The binder covers a surface of a FeoA domain protein from Planctomycetia where a largely nonpolar stretch of loop lies beside a short helical segment. Methionine, valine, proline, leucine and alanine offer places for hydrophobic packing, and glutamate, aspartate and arginine side chains add charge around them. The binder is a 64-residue minibinder that meets this surface with two helices.

Target sequence: MKAQTLAVQGEETGEMVPLSLLRVGETGCVGEVLGHVDLVHRLREMGFYDGAKVKMIRKGSPCIIGLAGQRLGFRCDDLARVLVRIPAMAS

Starting binder sequence: PPSPAQRKRIRRRTRERLAQTGADYARAIRRTAERTGDLGAIRRLIKEFLKIKRAMLEVIERLQ

In silico complex, binder last:
């Protein structure tokens, strides 16, 4: 390894999970969106840009997500492709 | 894009979270059966979880 501080804290604490698996009330920050460029572009236009805060408000069909101060309905299949970082280790 | 090590951790965490979600659905199904016995609601909960599981297995496959 190169001579650097332990990268574990930066890379390892940036754990990502699919948005559809957040528990109700849990928040995260968008880290990656999986899929074809068309889907990725569409999701980013809706507000799923890197670092955007999201909150799981209600699971179901549709899932209700808190995004940019709004409550919006999404298909859970689409949210599976949005990976969010869990902010538990806020430094 | 995530590194191979990051992808492995994401897959592991996704499986853990999927198990938690499954337990939550199982509790919701049990509660529904006890409170109302509404078979339609129980079937809907099962279908919802199976859709989530299929989507998660696809995500795990994409992150191999």
């Amino acid at each position: 390894m190169k001579a650097q501080t332990l990268a574990v804290q930066g890379e390892e604490t940036g754990e990502m999970v699919p948005l559809s698996l957040l528990r109700v009330g849990e928040t995260g920050c968008v880290g990656e969106v999986l899929g074809h460029v068309d889907l990725v572009h569409r999701l980013r236009e809706m507000g799923f840009y890197d670092g955007a805060k999201v909150k799981m408000i209600r699971k179901g069909s549709p899932c209700i997500i808190g995004l940019a101060g709004q409550r919006l309905g999404f298909r859970c299949d689409d949210l599976a492709r949005v990976l969010v970082r869990i902010p538990a280790m806020a430094s | 894009p995530p590194s191979p090590a990051q992808r492995k951790r994401i897959r592991r965490r996704t499986r853990e979270r999927l198990a938690q979600t499954g337990a939550d659905y199982a509790r919701a199904i049990r509660r529904t059966a006890e409170r109302t016995g509404d078979l339609g609601a129980i079937r809907r909960l099962i279908k919802e979880f199976l859709k989530i599981k299929r989507a998660m297995l696809e995500v795990i496959e994409r992150l191999q």

All structures and binding outcomes here are computational estimates, and none has been measured. Each trial edits the baseline, meaning the best design so far, and is compared with it.

## Trial 1: Ile10Met

Ile10, on the binder's first helix, rests against target Met16. Under the Ile10Met variant, interaction with the target is predicted to be strongly disfavoured, and the starting design remains the baseline. The variant cannot be placed reliably on the target. One inference is that flexible methionine fits this spot less well than compact, β-branched isoleucine.

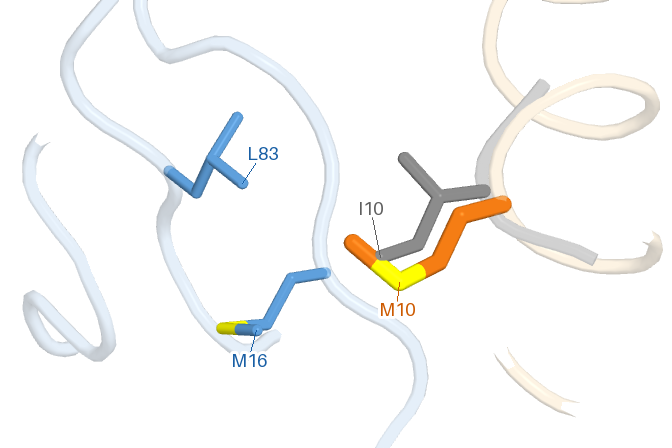
Ile10Met, with the old side chain in gray, the new one in orange, and target Met16 and Leu83 in blue. Only one of the repeated predictions is pictured each time, with dashes for its possible hydrogen bonds; only those that persist from model to model count as bonds in the text.

## Trial 2: Leu63Gly

Leu63, at the end of the binder's second helix, only grazes target Leu34. The predicted effect of Leu63Gly on affinity is highly detrimental, so leucine stays. Glycine makes no lasting contact with the target. So light a contact hardly explains the loss, and leucine may also help to hold the helix end in shape.

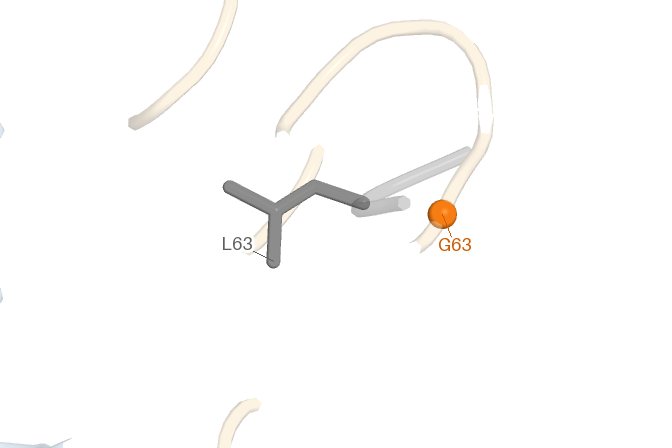
Leu63Gly, with the old binder superimposed on the new pose and no target residue near enough to draw.

## Trial 3: Arg13Tyr

Arg13, on the binder's first helix, forms a salt bridge with target Glu15 and lies against target Val17. For the binder in complex with the target, Arg13Tyr is predicted to be an affinity-reducing change, and it is set aside. The tyrosine contacts target Glu15, Val17 and Ile86, while binder Ile10 reaches target Leu83. The added packing apparently fails to repay the lost charge pairing.

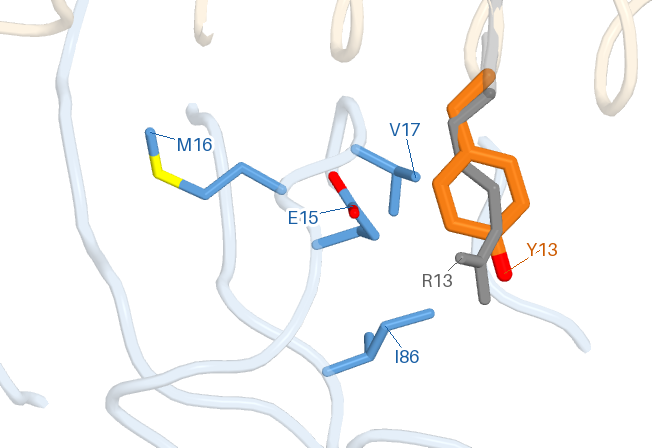
Arg13Tyr with target Glu15, Met16, Val17 and Ile86.

## Trial 4: Arg17Val

Arg17, a turn further along the binder, lies against target Leu21, hydrogen-bonds to its backbone and forms a salt bridge with target Glu26. With Arg17Val, binding is expected to be strongly disfavoured, and arginine is retained. No dependable bound structure emerges. Valine is short and has no side-chain donor or charge, so it presumably cannot replace either polar interaction.

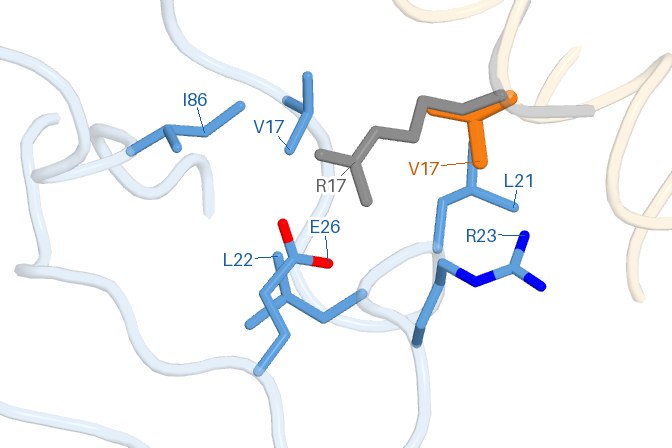
Arg17Val superimposed on the baseline pose, near target Leu21, Leu22, Arg23 and Glu26.

## Trial 5: Ile10Leu

Ile10Leu replaces the binder residue against target Met16 with its isomer. The computed effect on affinity is severely detrimental, and the baseline stands. The variant's placement on the target is uncertain. Since leucine and methionine are both nonpolar, the position seems to depend on isoleucine's shape as well as its hydrophobicity.

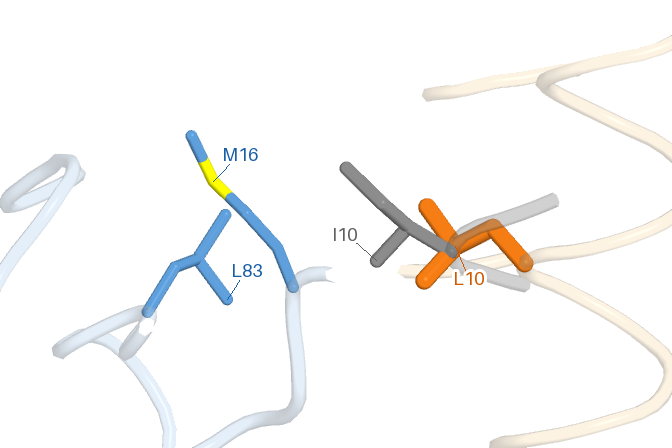
Ile10Leu beside target Met16 and Leu83.

## Trial 6: Met56Trp

Met56, on the binder's second helix, nestles against target Pro18, Leu21 and Ala80. Met56Trp is modelled as a strongly affinity-reducing change and is not kept. The complex has no trustworthy arrangement to inspect, but a rigid indole ring is probably too large for the space between the target's loop and helix.

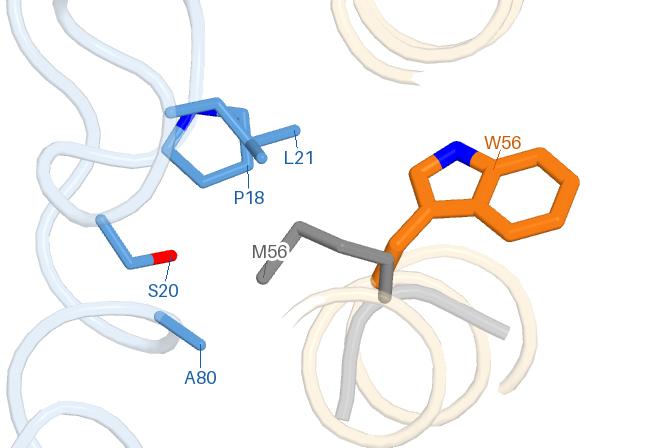
Met56Trp with target Pro18, Ser20, Leu21 and Ala80.

## Trial 7: Glu48Asn

Glu48, earlier on the binder's second helix, brushes Gly60 in a target loop. Under Glu48Asn, interaction is predicted to be heavily disfavoured, so glutamate stays. The binding geometry is left unresolved, and the faint original contact does not explain why. The lost negative charge or asparagine's lower helix propensity may contribute.

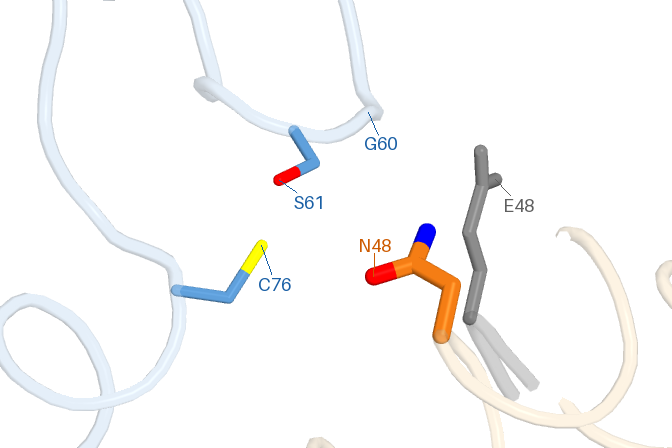
Glu48Asn near target Gly60, Ser61 and Cys76.

## Trial 8: Arg62Glu

Arg62, late in the binder's second helix, makes glancing contact with target Leu34 and Gly35. The predicted effect of Arg62Glu on affinity is beneficial, and this variant becomes the baseline. The glutamate forms a salt bridge with target Arg81, and binder Ile10 gains contact with target Leu83. Removing a positive charge near Arg81 plausibly helps, perhaps more than the bridge itself.

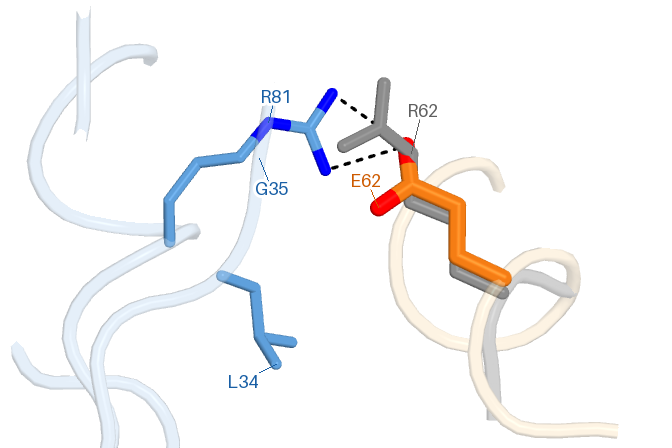
Arg62Glu with target Leu34, Gly35 and Arg81.

## Trial 9: Met56Tyr

Met56Tyr puts a phenol ring where the binder's methionine meets target Pro18, Leu21 and Ala80. For the complex, this is computed to be a sharply affinity-reducing change, and the baseline is unchanged. No credible binding mode is found. Together with the tryptophan result, this suggests that the site lacks room for an aromatic ring.

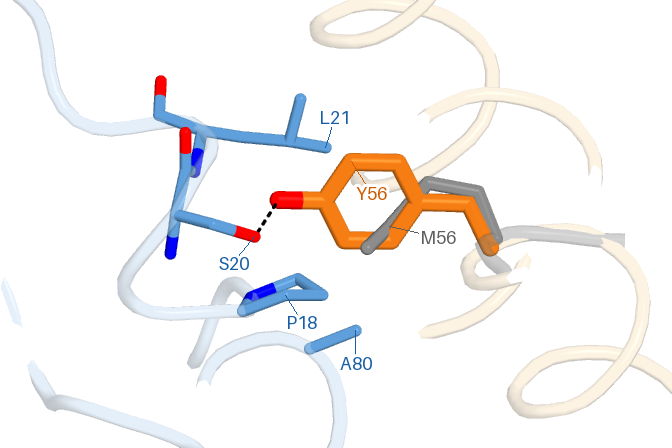
Met56Tyr beside target Pro18, Ser20, Leu21 and Ala80.

## Trial 10: Lys51Glu

Lys51, on the binder's second helix, sits just within reach of target Asp77. Under Lys51Glu, interaction is predicted to be favoured, and the edit joins Arg62Glu in the baseline. The glutamate itself only skims target Ser61 and Cys76. However, binder Arg54 gains a salt bridge with target Asp77, and binder Arg13 settles against target Glu15. The benefit may be indirect, with the lysine's removal leaving Asp77 free to pair with Arg54.

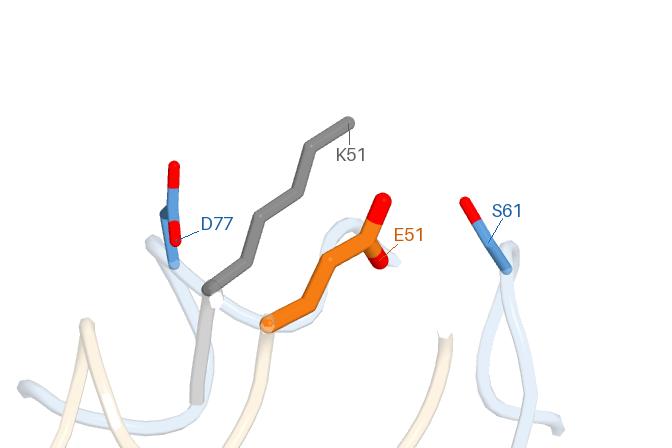
Lys51Glu with target Ser61 and Asp77.

## Trial 11: Val59Lys

Val59, on the binder's second helix, presses against Ala80 and Arg81 in the target's helical segment. The expected effect of Val59Lys on affinity is highly detrimental, and valine is kept. The variant has no well-defined position on the target. Lysine probably brings too much length and an unwelcome positive charge to a close contact beside Arg81.

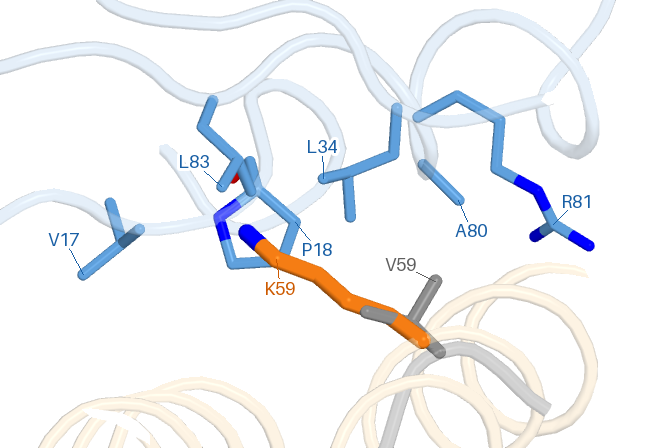
Val59Lys superimposed on the baseline pose, near target Pro18, Leu34, Ala80 and Arg81.

## Trial 12: Leu63Arg

In the current baseline, binder Leu63 sits against target Leu34. Leu63Arg is predicted to be a strongly affinity-reducing change and is dropped. Arginine finds no stable partner, and target Arg81 loses both its packing with binder Val59 and its salt bridge with binder Glu62. As the glycine variant also suggests, leucine may keep this end of the helix seated.

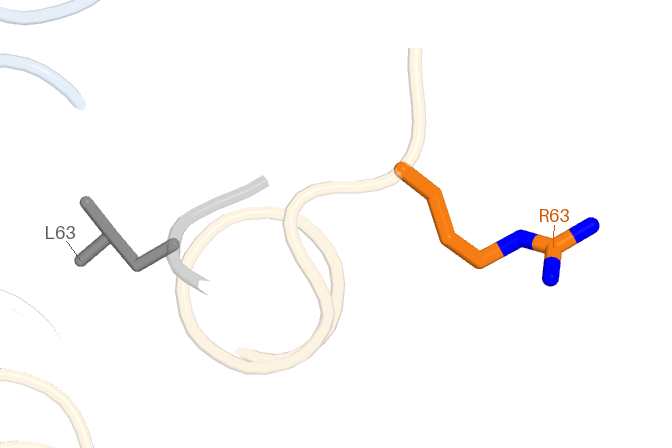
Leu63Arg, with the old binder superimposed on the new pose and no target residue within drawing range.

## Trial 13: Arg17Glu

Arg17Glu reverses the charge of the binder residue that engages target Leu21 and Glu26. Interaction is computed to be strongly disfavoured under this variant, so the baseline holds. Its contacts cannot be assigned with confidence. Glutamate cannot donate the hydrogen bond to the Leu21 backbone, and it would likely repel Glu26.

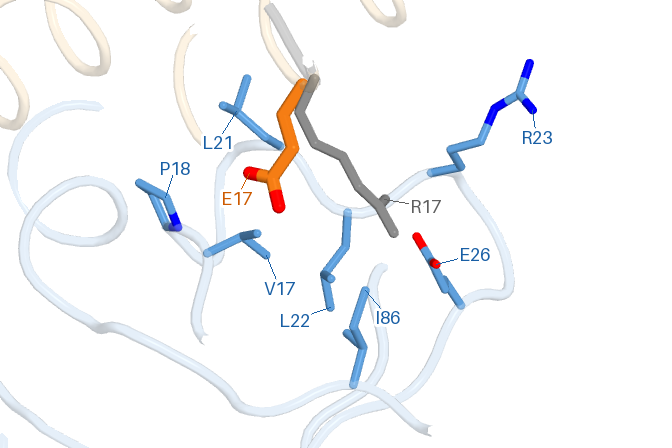
Arg17Glu superimposed on the baseline pose, near target Pro18, Leu21, Arg23 and Glu26.

## Trial 14: Met56Thr

Met56Thr shortens the binder side chain that meets target Pro18, Leu21 and Ala80. The predicted effect on affinity is beneficial, and the edit is carried forward with Lys51Glu/Arg62Glu. Threonine keeps only a light touch on Leu21, so direct contacts do not explain the gain. Given the aromatic variants, a smaller residue may let the surrounding helix sit more comfortably on the target.

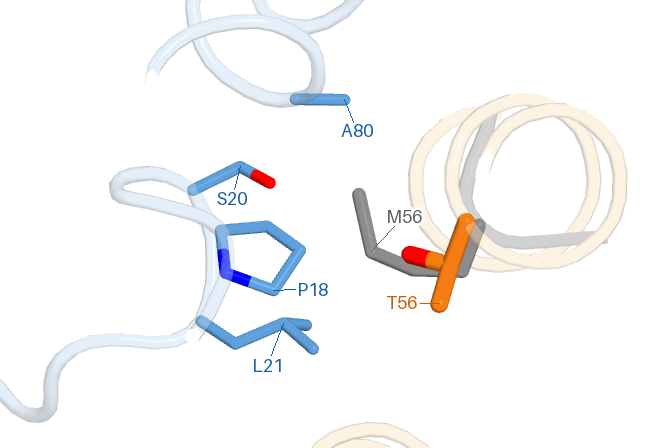
Met56Thr with target Pro18, Ser20, Leu21 and Ala80.

## Trial 15: Gln20Glu

Gln20, on the binder's first helix, has marginal contact with target Arg23. For the complex, Gln20Glu is predicted to be a roughly affinity-neutral change, and it is not adopted. The glutamate lies against Arg23 and forms a salt bridge with it. Meanwhile, binder Asp24 loses its own bridge to Arg23, which now lies near the like charge of binder Arg17. The edit seems to trade one pairing for another.

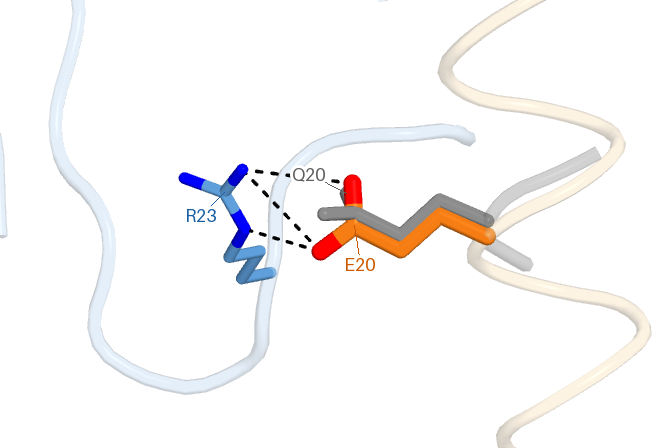
Gln20Glu beside target Arg23.

## Trial 16: Glu62Tyr

Binder Glu62 forms a salt bridge with target Arg81. Under Glu62Tyr, interaction is expected to be essentially unaffected, and glutamate remains in the baseline. Tyrosine gives up the bridge and leans on target Leu34. Packing may compensate for the lost pairing, or both residues may serve mainly by avoiding the original arginine's positive charge.

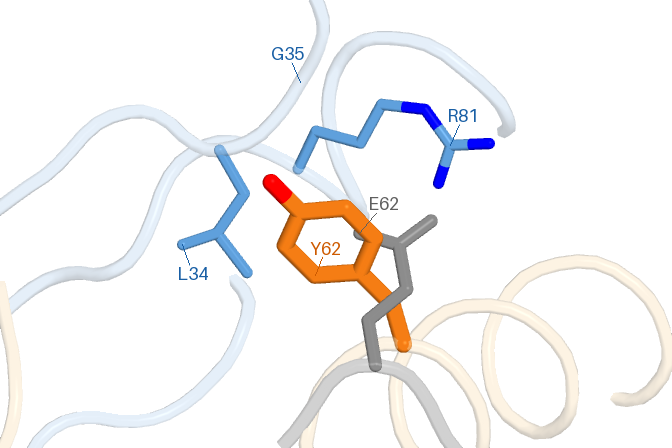
Glu62Tyr with target Leu34, Gly35 and Arg81.

## Trial 17: Pro2Leu

Pro2, in the binder's N-terminal loop, rests on Glu32 in a target strand. Little or no effect on affinity is expected from Pro2Leu, so proline stays. Leucine makes only slight contact with target Met16, Leu34 and Leu83, which suggests that neither side chain contributes much from this position.

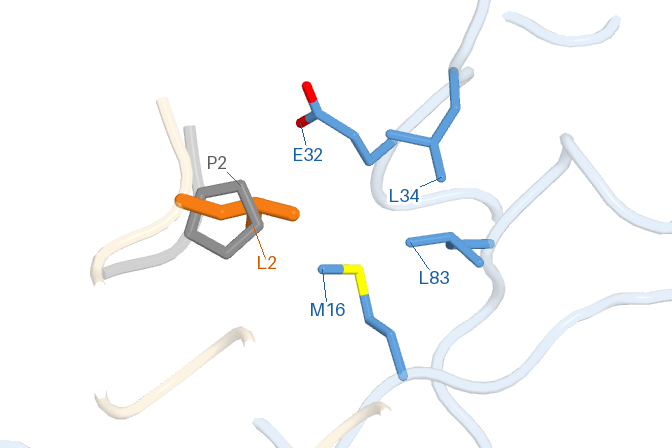
Pro2Leu near target Met16, Glu32, Leu34 and Leu83.

## Trial 18: Glu48Arg

Binder Glu48 now lies against target Gly60. Glu48Arg is modelled as an affinity-reducing change and is not kept. Arginine merely grazes target Gly60 and Ser61. Like asparagine, it removes a negative charge near the loop that carries target Lys59. An electrostatic cause is therefore possible, although no salt bridge from Glu48 to the target is seen.

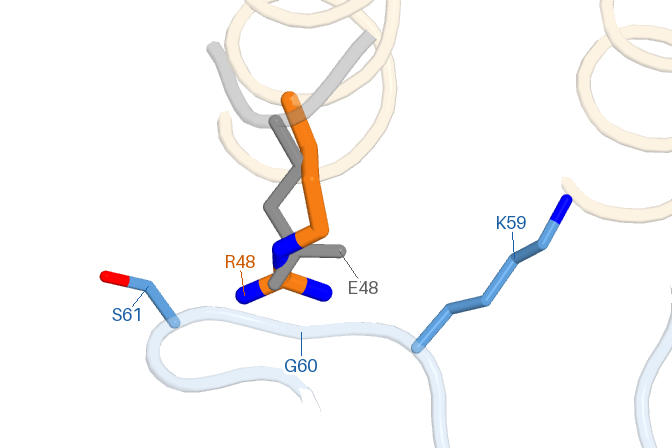
Glu48Arg with target Lys59, Gly60 and Ser61.

## Trial 19: Arg17Lys

Arg17Lys exchanges guanidinium for an amine where the binder meets target Glu26 and the backbone of target Leu21. Under this variant, interaction is predicted to be strongly disfavoured, and arginine stays. No reliable complex is obtained. Positive charge alone appears insufficient, probably because engaging both partners takes arginine's reach and spread of hydrogen-bond donors.

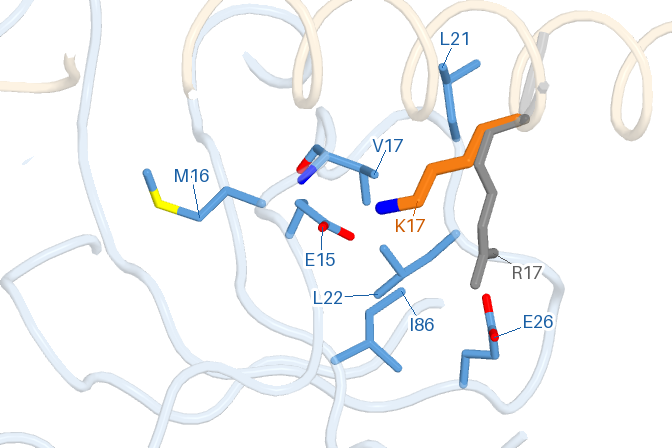
Arg17Lys superimposed on the baseline pose, near target Val17, Leu21, Leu22 and Glu26.

## The resulting design and what the target favours

The best design is Lys51Glu/Met56Thr/Arg62Glu. It is predicted to bind far better than the starting design, and its interface is modelled with confidence.

Final binder sequence: PPSPAQRKRIRRRTRERLAQTGADYARAIRRTAERTGDLGAIRRLIKEFLEIKRATLEVIEELQ

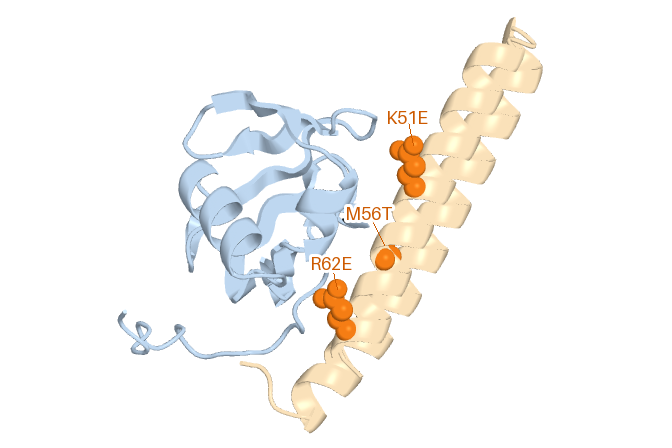
The final complex, with the target in pale blue, the binder in pale orange and the side chains that differ from the start as orange spheres.

On the binder's first helix, the predictions favour specific side chains: isoleucine at 10 against target Met16, and arginine at 17 to engage target Glu26 and the Leu21 backbone. Even conservative replacements fare badly at both. Arginine is also preferred to tyrosine at 13, beside target Val17. Binder Arg12, Thr14 and Asp24 meet target Glu15, Pro18 and Arg23 respectively, though no trial edits them.

On the second helix, the predictions favour a small residue such as threonine at 56, valine at 59 against target Ala80, and leucine at 63 against target Leu34. Around these, they favour glutamate at 48 and 51, and glutamate or tyrosine at 62. Binder Arg54 pairs with target Asp77, while binder Glu58 and Glu62 pair with target Arg81. The edits tried at binder positions 2 and 20 make little difference. The changes to avoid, on these predictions, are aromatic bulk at 56, glycine at 63, asparagine at 48, and positive charge at 48, 51, 59, 62 or 63.